The starting design was an antibody Fv modelled against the carrier domain of novobiocin biosynthesis protein H from Streptomyces niveus. It sat across two target loops and the helices beside them. Every structure and effect reported here came from prediction, not measurement. Residues are numbered sequentially along each chain.

Target: GPRTPAEKVLCDIFRDLFDLVEIDVRSNFFEMGGNSILAVDLIQRAQEAGLTLMPRTVIDHPTIEQLAAIATLEE

Starting design: VH: QVQLVQSGAEVKKPGASVKVSCKAFGYIFTISRIHWVRQAPGQGLEWVGWILPEFGITRYAQKFQGRVTMTRDTSISTAYMELSRLRSDDTAVYYCARGPPYYPQVLDSWGQGTMVTVSS VL: DIQMTQSPSSVSASVGDRVTIACQASQYSKKYLNWYQQRPGKAPQLLIYKASTLQSGVPSRFSGSGSGTDFTLTINSLQPEDFATYYCQQNNGISSTFGGGTKLEIK

Predicted complex (target, then binder):
Amino acid sequence: GPRTPAEKVLCDIFRDLFDLVEIDVRSNFFEMGGNSILAVDLIQRAQEAGLTLMPRTVIDHPTIEQLAAIATLEE
Amino acid sequence: QVQLVQSGAEVKKPGASVKVSCKAFGYIFTISRIHWVRQAPGQGLEWVGWILPEFGITRYAQKFQGRVTMTRDTSISTAYMELSRLRSDDTAVYYCARGPPYYPQVLDSWGQGTMVTVSS
Amino acid sequence: DIQMTQSPSSVSASVGDRVTIACQASQYSKKYLNWYQQRPGKAPQLLIYKASTLQSGVPSRFSGSGSGTDFTLTINSLQPEDFATYYCQQNNGISSTFGGGTKLEIK
Repeated sequence: GPRTPAEKVLCDIFRDLFDLVEIDVRSNFFEMGGNSILAVDLIQRAQEAGLTLMPRTVIDHPTIEQLAAIATLEE
Repeated sequence: QVQLVQSGAEVKKPGASVKVSCKAFGYIFTISRIHWVRQAPGQGLEWVGWILPEFGITRYAQKFQGRVTMTRDTSISTAYMELSRLRSDDTAVYYCARGPPYYPQVLDSWGQGTMVTVSS
Repeated sequence: DIQMTQSPSSVSASVGDRVTIACQASQYSKKYLNWYQQRPGKAPQLLIYKASTLQSGVPSRFSGSGSGTDFTLTINSLQPEDFATYYCQQNNGISSTFGGGTKLEIK
């Protein structure tokens, strides 16, 4: 399960985007059904929840665990 | 109009490979998944897998893992499915179908199907 | 993997009848079931997605309901063009599984 506030936020977003009940922090955004349009949606939802992600970051680090480690939380 | 046009029927011997093409029209090819679904004569639908053309990312049903390869050529908006080590029970119509970006597993447009016959 | 049980495997009915087809998934999922219609010799066509949303152009006599593991497709006032095979499909963003199909035949 998620271990950090960023992981919790991203798990909630992934569950909502992919209509899932459960998700693994090692799940890959693109293998789950993601694409460039959903990546824009992911970034926007993350920003609304206080996480800053760049489009390149989602492509290069597509798991929740990876994204959470790189994302900038707003204080 | 979304349209998927598939290559023509194939007759193959056991042990051979077949490669079926699916050319897409009327939408942005790269961002929608292409699924492959097959149907043996008189039988139901069986999901084979999908490819996301933008990145070439694939997922295959476990039954086909190791025998199927899905590829694409984005310059001509075409997806391919290759099935190797064919056997007689691979005889089926093979369909491609589109999974649109927000509903990638909803197969909202289908190709006409390609009959692949495997006979000794 | 998700197993899908579709029943009945075939049904005979008359024009004007109401027909109900059931589909049961082996696992609960937030994602809803999709339904496809396949007329003889034709490719399947999307009928209903997310359990109850009709695809554009689908007549209102078709309806879908259910959630969790139990889903139904209902055809009210059966028409001649509705004699076809119907498939349910569950998907979860990763993989997909079809039910075995229900062949609807004219009595």

The heavy chain covered the target from F30 to L38. In the middle of that stretch, heavy-chain R33 hydrogen-bonded to the target backbone. CDR-H2 met target F30, E31, N35 and S36, while CDR-H3 reached from target G33 to the hydrophobic pair I37 and L38. The light chain lay alongside, against target D19, V21 and M32. Each design below was made from, and compared with, the best one so far, called the parent sequence.

The first design carried heavy-chain P101→L in CDR-H3. The proline had rested against target I37 and made a backbone hydrogen bond to target N35. The mutation was predicted to be severely damaging. No reliable pose emerged, so the leucine's contacts could not be read. The proline ring may have helped hold the loop in a shape suited to the target.

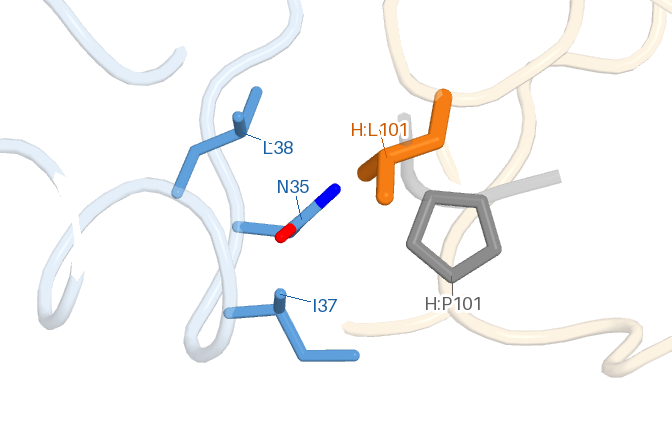
Heavy-chain P101→L near target N35, I37 and L38, with the old side chain in gray, the new one in orange and target residues in blue. Throughout, dashed lines are the polar contacts of just the one model drawn; the text counts only contacts that most of the models share.

Light-chain G93→P changed a CDR-L3 glycine that had only grazed target E31, M32 and G33. The calculation favored this design, and it became the parent sequence. The proline settled against target M32. It probably helped by offering the methionine a nonpolar surface that glycine lacks, and it may also have stiffened the loop.

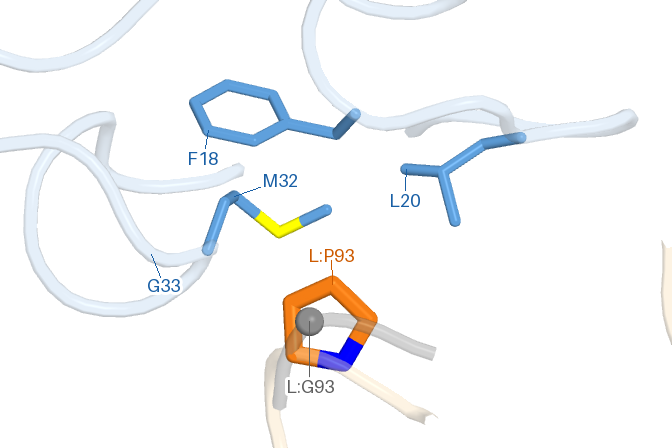
Light-chain G93→P with target F18, L20, M32 and G33.

In CDR-H2, heavy-chain L52→N replaced a leucine lying against target F30 and N35 with a polar residue of similar size. It was strongly disfavored by the calculation. The asparagine hydrogen-bonded to the backbone of target G34, but the pose shifted and heavy-chain R33 lost its bonds to target F30 and G34. The leucine's nonpolar bulk seemed to keep the target positioned for that arginine.

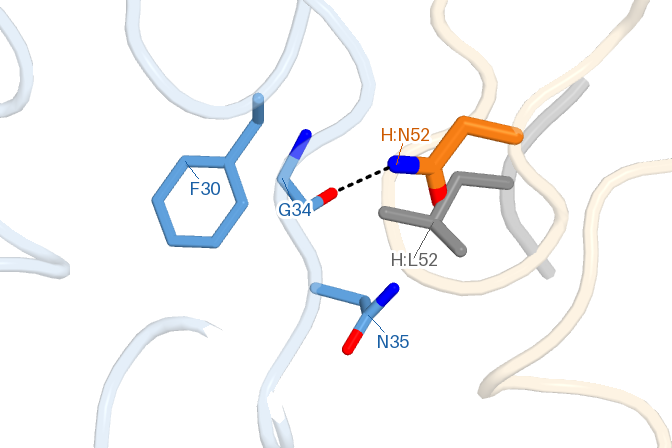
Heavy-chain L52→N beside target F30, G34 and N35.

Heavy-chain R59→P removed the CDR-H2 arginine that formed a salt bridge with target E31. This was predicted to be highly damaging, and the antibody could not be placed with confidence. Loss of the charge pair was a plausible cause, but proline can also distort a backbone, and this design could not separate the two effects.

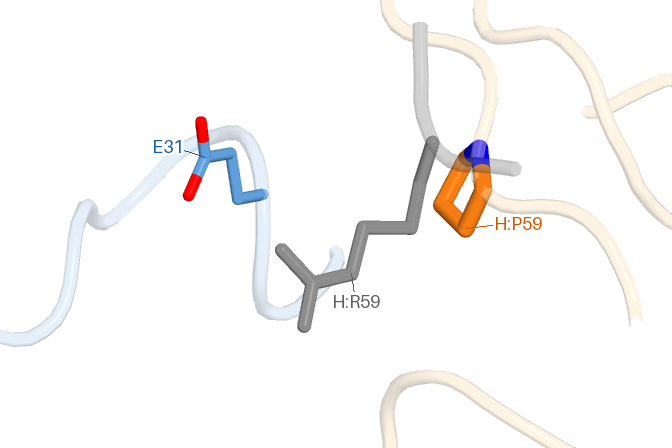
Heavy-chain R59→P and target E31.

The next design, heavy-chain P104→Y, put an aromatic ring where a CDR-H3 proline had sat against target G33. The calculation disfavored it heavily. The tyrosine only brushed target F18 and G33, and heavy-chain P101 lost its contacts with target N35 and I37. A glycine lets a partner approach closely, so the larger side chain may have pushed CDR-H3 out of a snug fit.

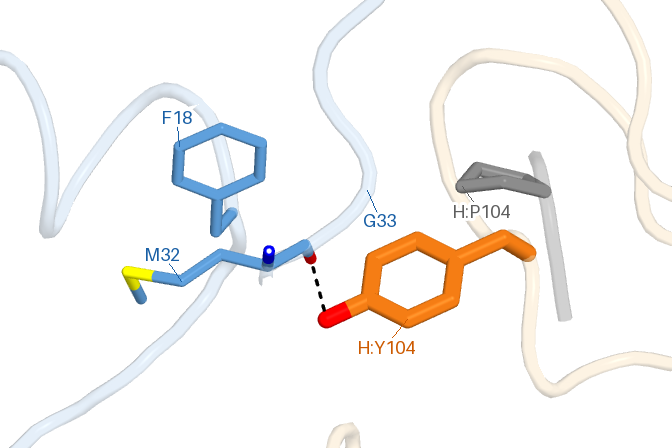
Heavy-chain P104→Y near target F18, M32 and G33.

Light-chain Y32→N shortened a CDR-L1 residue that had made only glancing contact with target D19. The mutation was predicted to be tolerated, with essentially no change, and the parent sequence was kept. The asparagine lay against target D19 and hydrogen-bonded to its backbone, while light-chain K30 gained a bond to the backbone of target L20. These bonds may have merely repaid the cost of taking polar groups out of water.

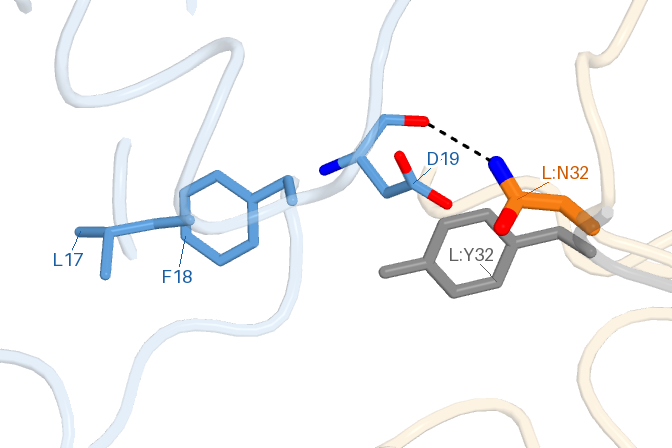
Light-chain Y32→N alongside target L17, F18 and D19.

Heavy-chain R33→T altered the CDR-H1 arginine that lay over target G33 and hydrogen-bonded to the backbone of target F30, G33 and G34. The predicted damage was large. Threonine made no consistent contact with the target. Heavy-chain I31 and W50 picked up contacts, but heavy-chain F55 left target I59 and heavy-chain P104 left target G33. Threonine was presumably too short to reach the backbone oxygens that arginine had bridged.

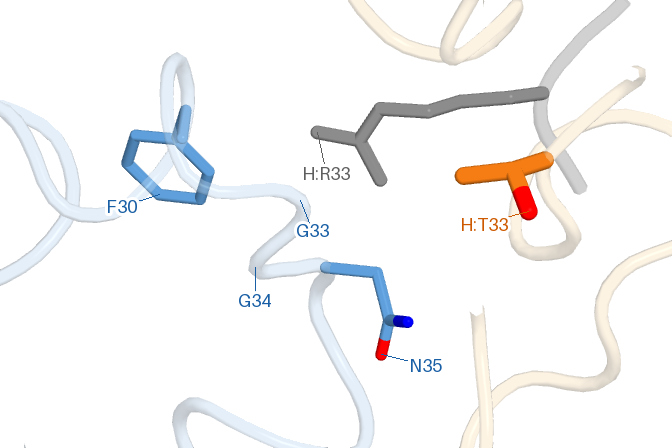
Heavy-chain R33→T with target F30, G33, G34 and N35.

Heavy-chain Y102→W enlarged the CDR-H3 ring that covered target I37 and L38. The design was disfavored by the calculation. Tryptophan touched the same residues, so the contacts did not explain the loss.

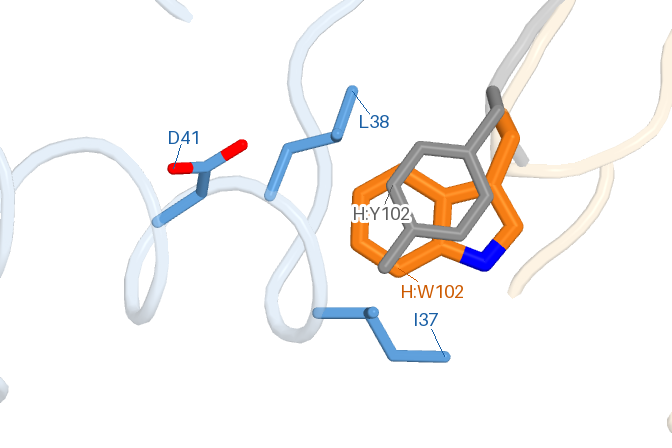
Heavy-chain Y102→W near target I37, L38 and D41.

Heavy-chain Y102→I exchanged that same ring over target I37 and L38 for a branched aliphatic side chain. This too was predicted to be damaging. Isoleucine scarcely reached either residue, and heavy-chain F55 lost contact with target I59. Together, the two mutations suggested that this patch depended on tyrosine's size and shape, since hydrophobic character alone was not enough.

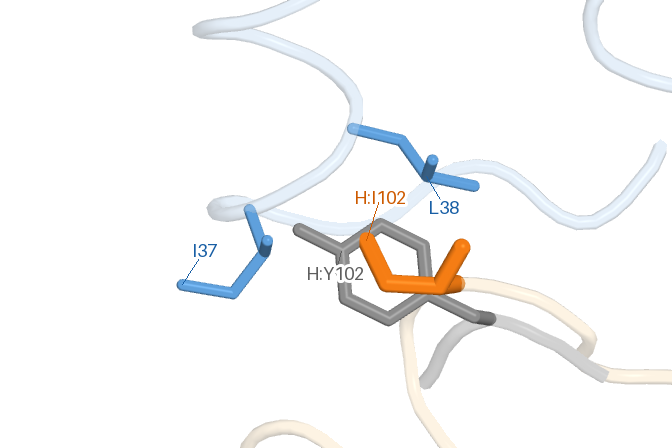
Heavy-chain Y102→I beside target I37 and L38.

Heavy-chain P101→Y returned to the proline that touched target I37 and bonded through its backbone to target N35. The calculation disfavored it, though less severely than leucine. Tyrosine kept both interactions, but neighboring heavy-chain Y102 came away from target I37 and L38. Because the larger replacement did less harm, bulk alone was an unlikely explanation. Proline more probably shaped the loop that presented its neighbor.

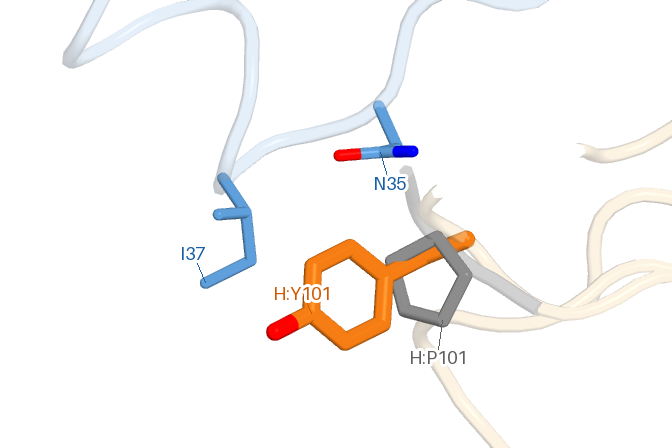
Heavy-chain P101→Y with target N35 and I37.

With heavy-chain L52→S, a small polar residue took the place of the leucine against target F30 and N35. The mutation was predicted to be very damaging. Serine had no lasting contact with the target, and despite some new contacts elsewhere, heavy-chain R33 again lost its bonds to target F30 and G34. Both polar replacements thus disturbed the same bonds, supporting the idea that leucine braced this part of the interface.

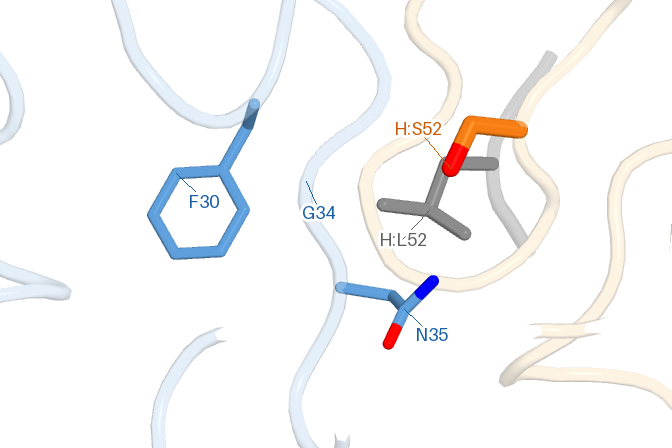
Heavy-chain L52→S near target F30, G34 and N35.

Heavy-chain I31→N placed an amide where a CDR-H1 isoleucine had leaned on target I37. This design was disfavored by the calculation. Asparagine still touched target I37, so no lost contact accounted for the result. A polar group was probably a poorer partner for that hydrocarbon side chain.

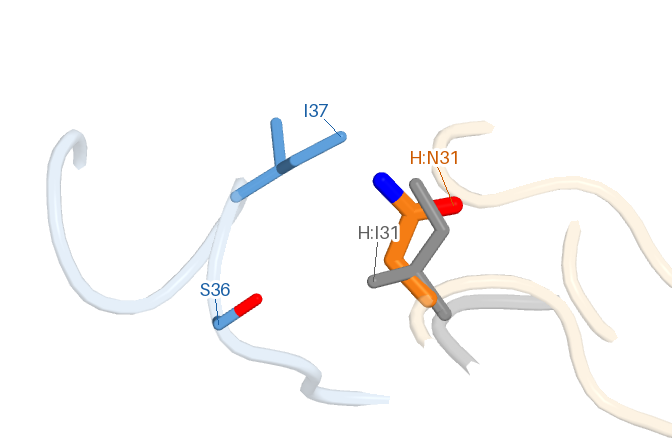
Heavy-chain I31→N beside target S36 and I37.

Heavy-chain R33→K kept the positive charge of the arginine that bonded to the backbone of target F30, G33 and G34. It was predicted to be damaging, although less so than threonine. Lysine stayed against target G33 but made none of those hydrogen bonds. Length and charge appeared to recover part of arginine's role, while bridging several backbone oxygens probably required its broad guanidinium group.

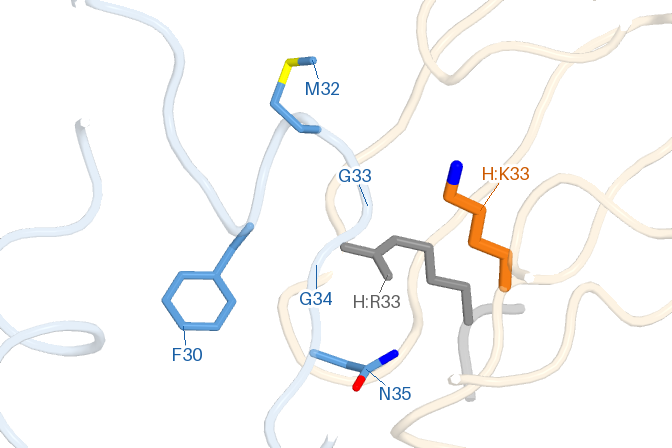
Heavy-chain R33→K with target F30, M32, G33, G34 and N35.

Light-chain P93→M replaced the proline adopted earlier, which rested on target M32. The mutation was predicted to be advantageous and was carried into the parent sequence. Methionine contacted both M32 and G33 of the target. Elsewhere, heavy-chain E54 gained packing against target S36, and heavy-chain P101 lost its contact with target I37. A longer, flexible nonpolar side chain seemed to fill this space better, suggesting that packing mattered more here than proline's rigidity.

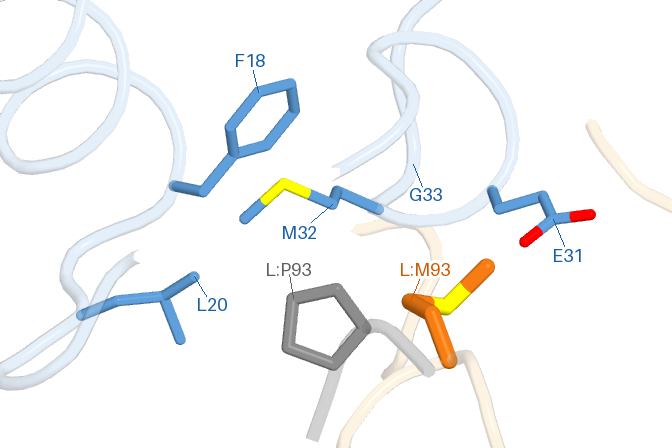
Light-chain P93→M among target F18, L20, E31, M32 and G33.

Heavy-chain I31→E introduced a negative charge at the isoleucine next to target I37. The calculation strongly disfavored it. Glutamate still touched target I37, but the pose moved: heavy-chain W50 left target E31, and heavy-chain E54 lost its packing and backbone bond with target S36. A charge is generally harder to bury than a neutral amide, which could explain why the penalty exceeded that for asparagine.

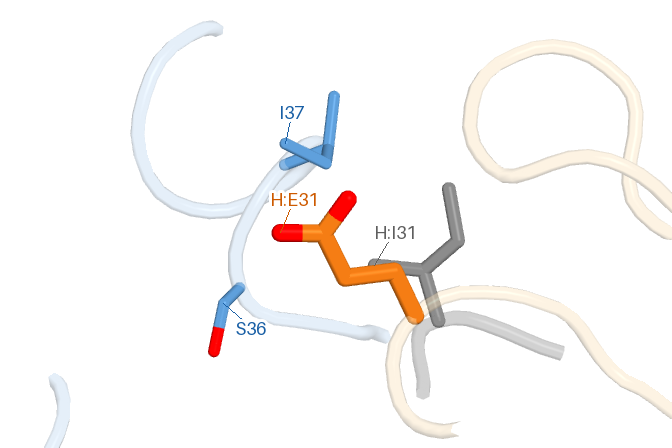
Heavy-chain I31→E near target S36 and I37.

Light-chain Y32→T put a small branched residue in place of the CDR-L1 tyrosine, which in this parent sequence lay against target L20. The design was favored by the calculation and became the new parent sequence. Threonine kept that contact, and heavy-chain Q105 joined it there. Light-chain N92 and I94 reached target V21 as light-chain K30 left it. Removing the ring may have let these neighbors close in. Asparagine had been neutral in an earlier parent sequence, so threonine's methyl group or the changed background may also have mattered.

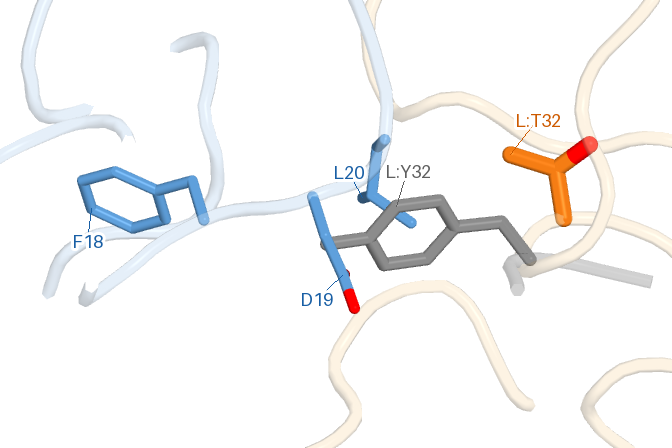
Light-chain Y32→T alongside target F18, D19 and L20.

Heavy-chain R33→Q substituted a neutral hydrogen-bond donor for the arginine spanning the backbone of target F30, G33 and G34. The change was predicted to be severely damaging. Glutamine only skimmed target G33 and the pose shifted. Some CDR-H2 contacts appeared, but heavy-chain E54 lost its bond to the backbone of target S36, heavy-chain Y102 left target L38, and heavy-chain P104 left target G33. As with threonine and lysine, the likely lesson was that this site needed reach, charge and multiple donors together.

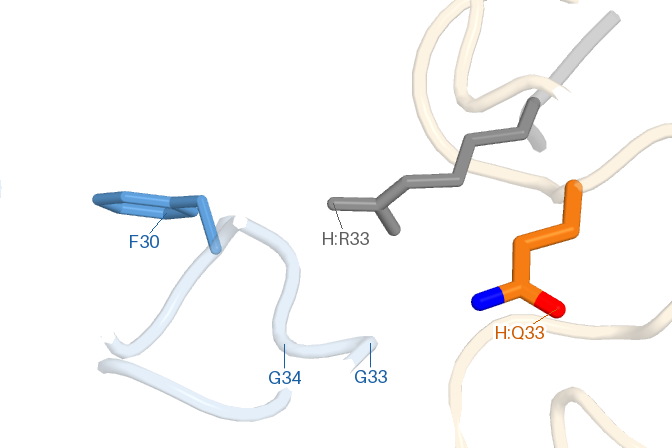
Heavy-chain R33→Q with target F30, G33 and G34.

The best design overall combined light-chain Y32→T and G93→M, the latter reached by way of proline, with an unchanged heavy chain. The calculation favored it by a wide margin over the starting design, although confidence in its predicted interface was only moderate.

Final design: VH: QVQLVQSGAEVKKPGASVKVSCKAFGYIFTISRIHWVRQAPGQGLEWVGWILPEFGITRYAQKFQGRVTMTRDTSISTAYMELSRLRSDDTAVYYCARGPPYYPQVLDSWGQGTMVTVSS VL: DIQMTQSPSSVSASVGDRVTIACQASQYSKKTLNWYQQRPGKAPQLLIYKASTLQSGVPSRFSGSGSGTDFTLTINSLQPEDFATYYCQQNNMISSTFGGGTKLEIK

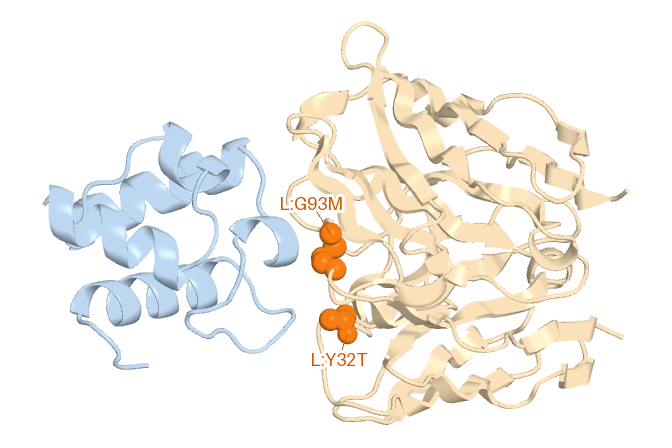
The whole final complex, with the target in pale blue, the binder in pale orange, and light-chain T32 and M93 as orange spheres.

Against this target, the predictions favored an arginine at heavy-chain position 33 to bond with the backbone of target F30, G33 and G34, supported by leucine at heavy-chain 52 against target F30 and N35. They preferred isoleucine at heavy-chain 31 and tyrosine at heavy-chain 102 over the hydrophobic patch of target I37 and L38. They also favored keeping the prolines at heavy-chain 101 and 104, and the arginine at heavy-chain 59 opposite target E31, though only proline was tried in its place. The predicted gains lay in the light chain, with a flexible nonpolar methionine at position 93 near target G33 and a compact threonine at position 32 against target L20.

The predictions argued against polar or charged residues at heavy-chain 31, polar residues at heavy-chain 52, larger residues in place of the two prolines, and even conservative replacements for heavy-chain R33 or Y102. New hydrogen bonds alone did not ensure a predicted gain. The favored designs added packing around the light chain while leaving the heavy chain's hydrogen bonds intact.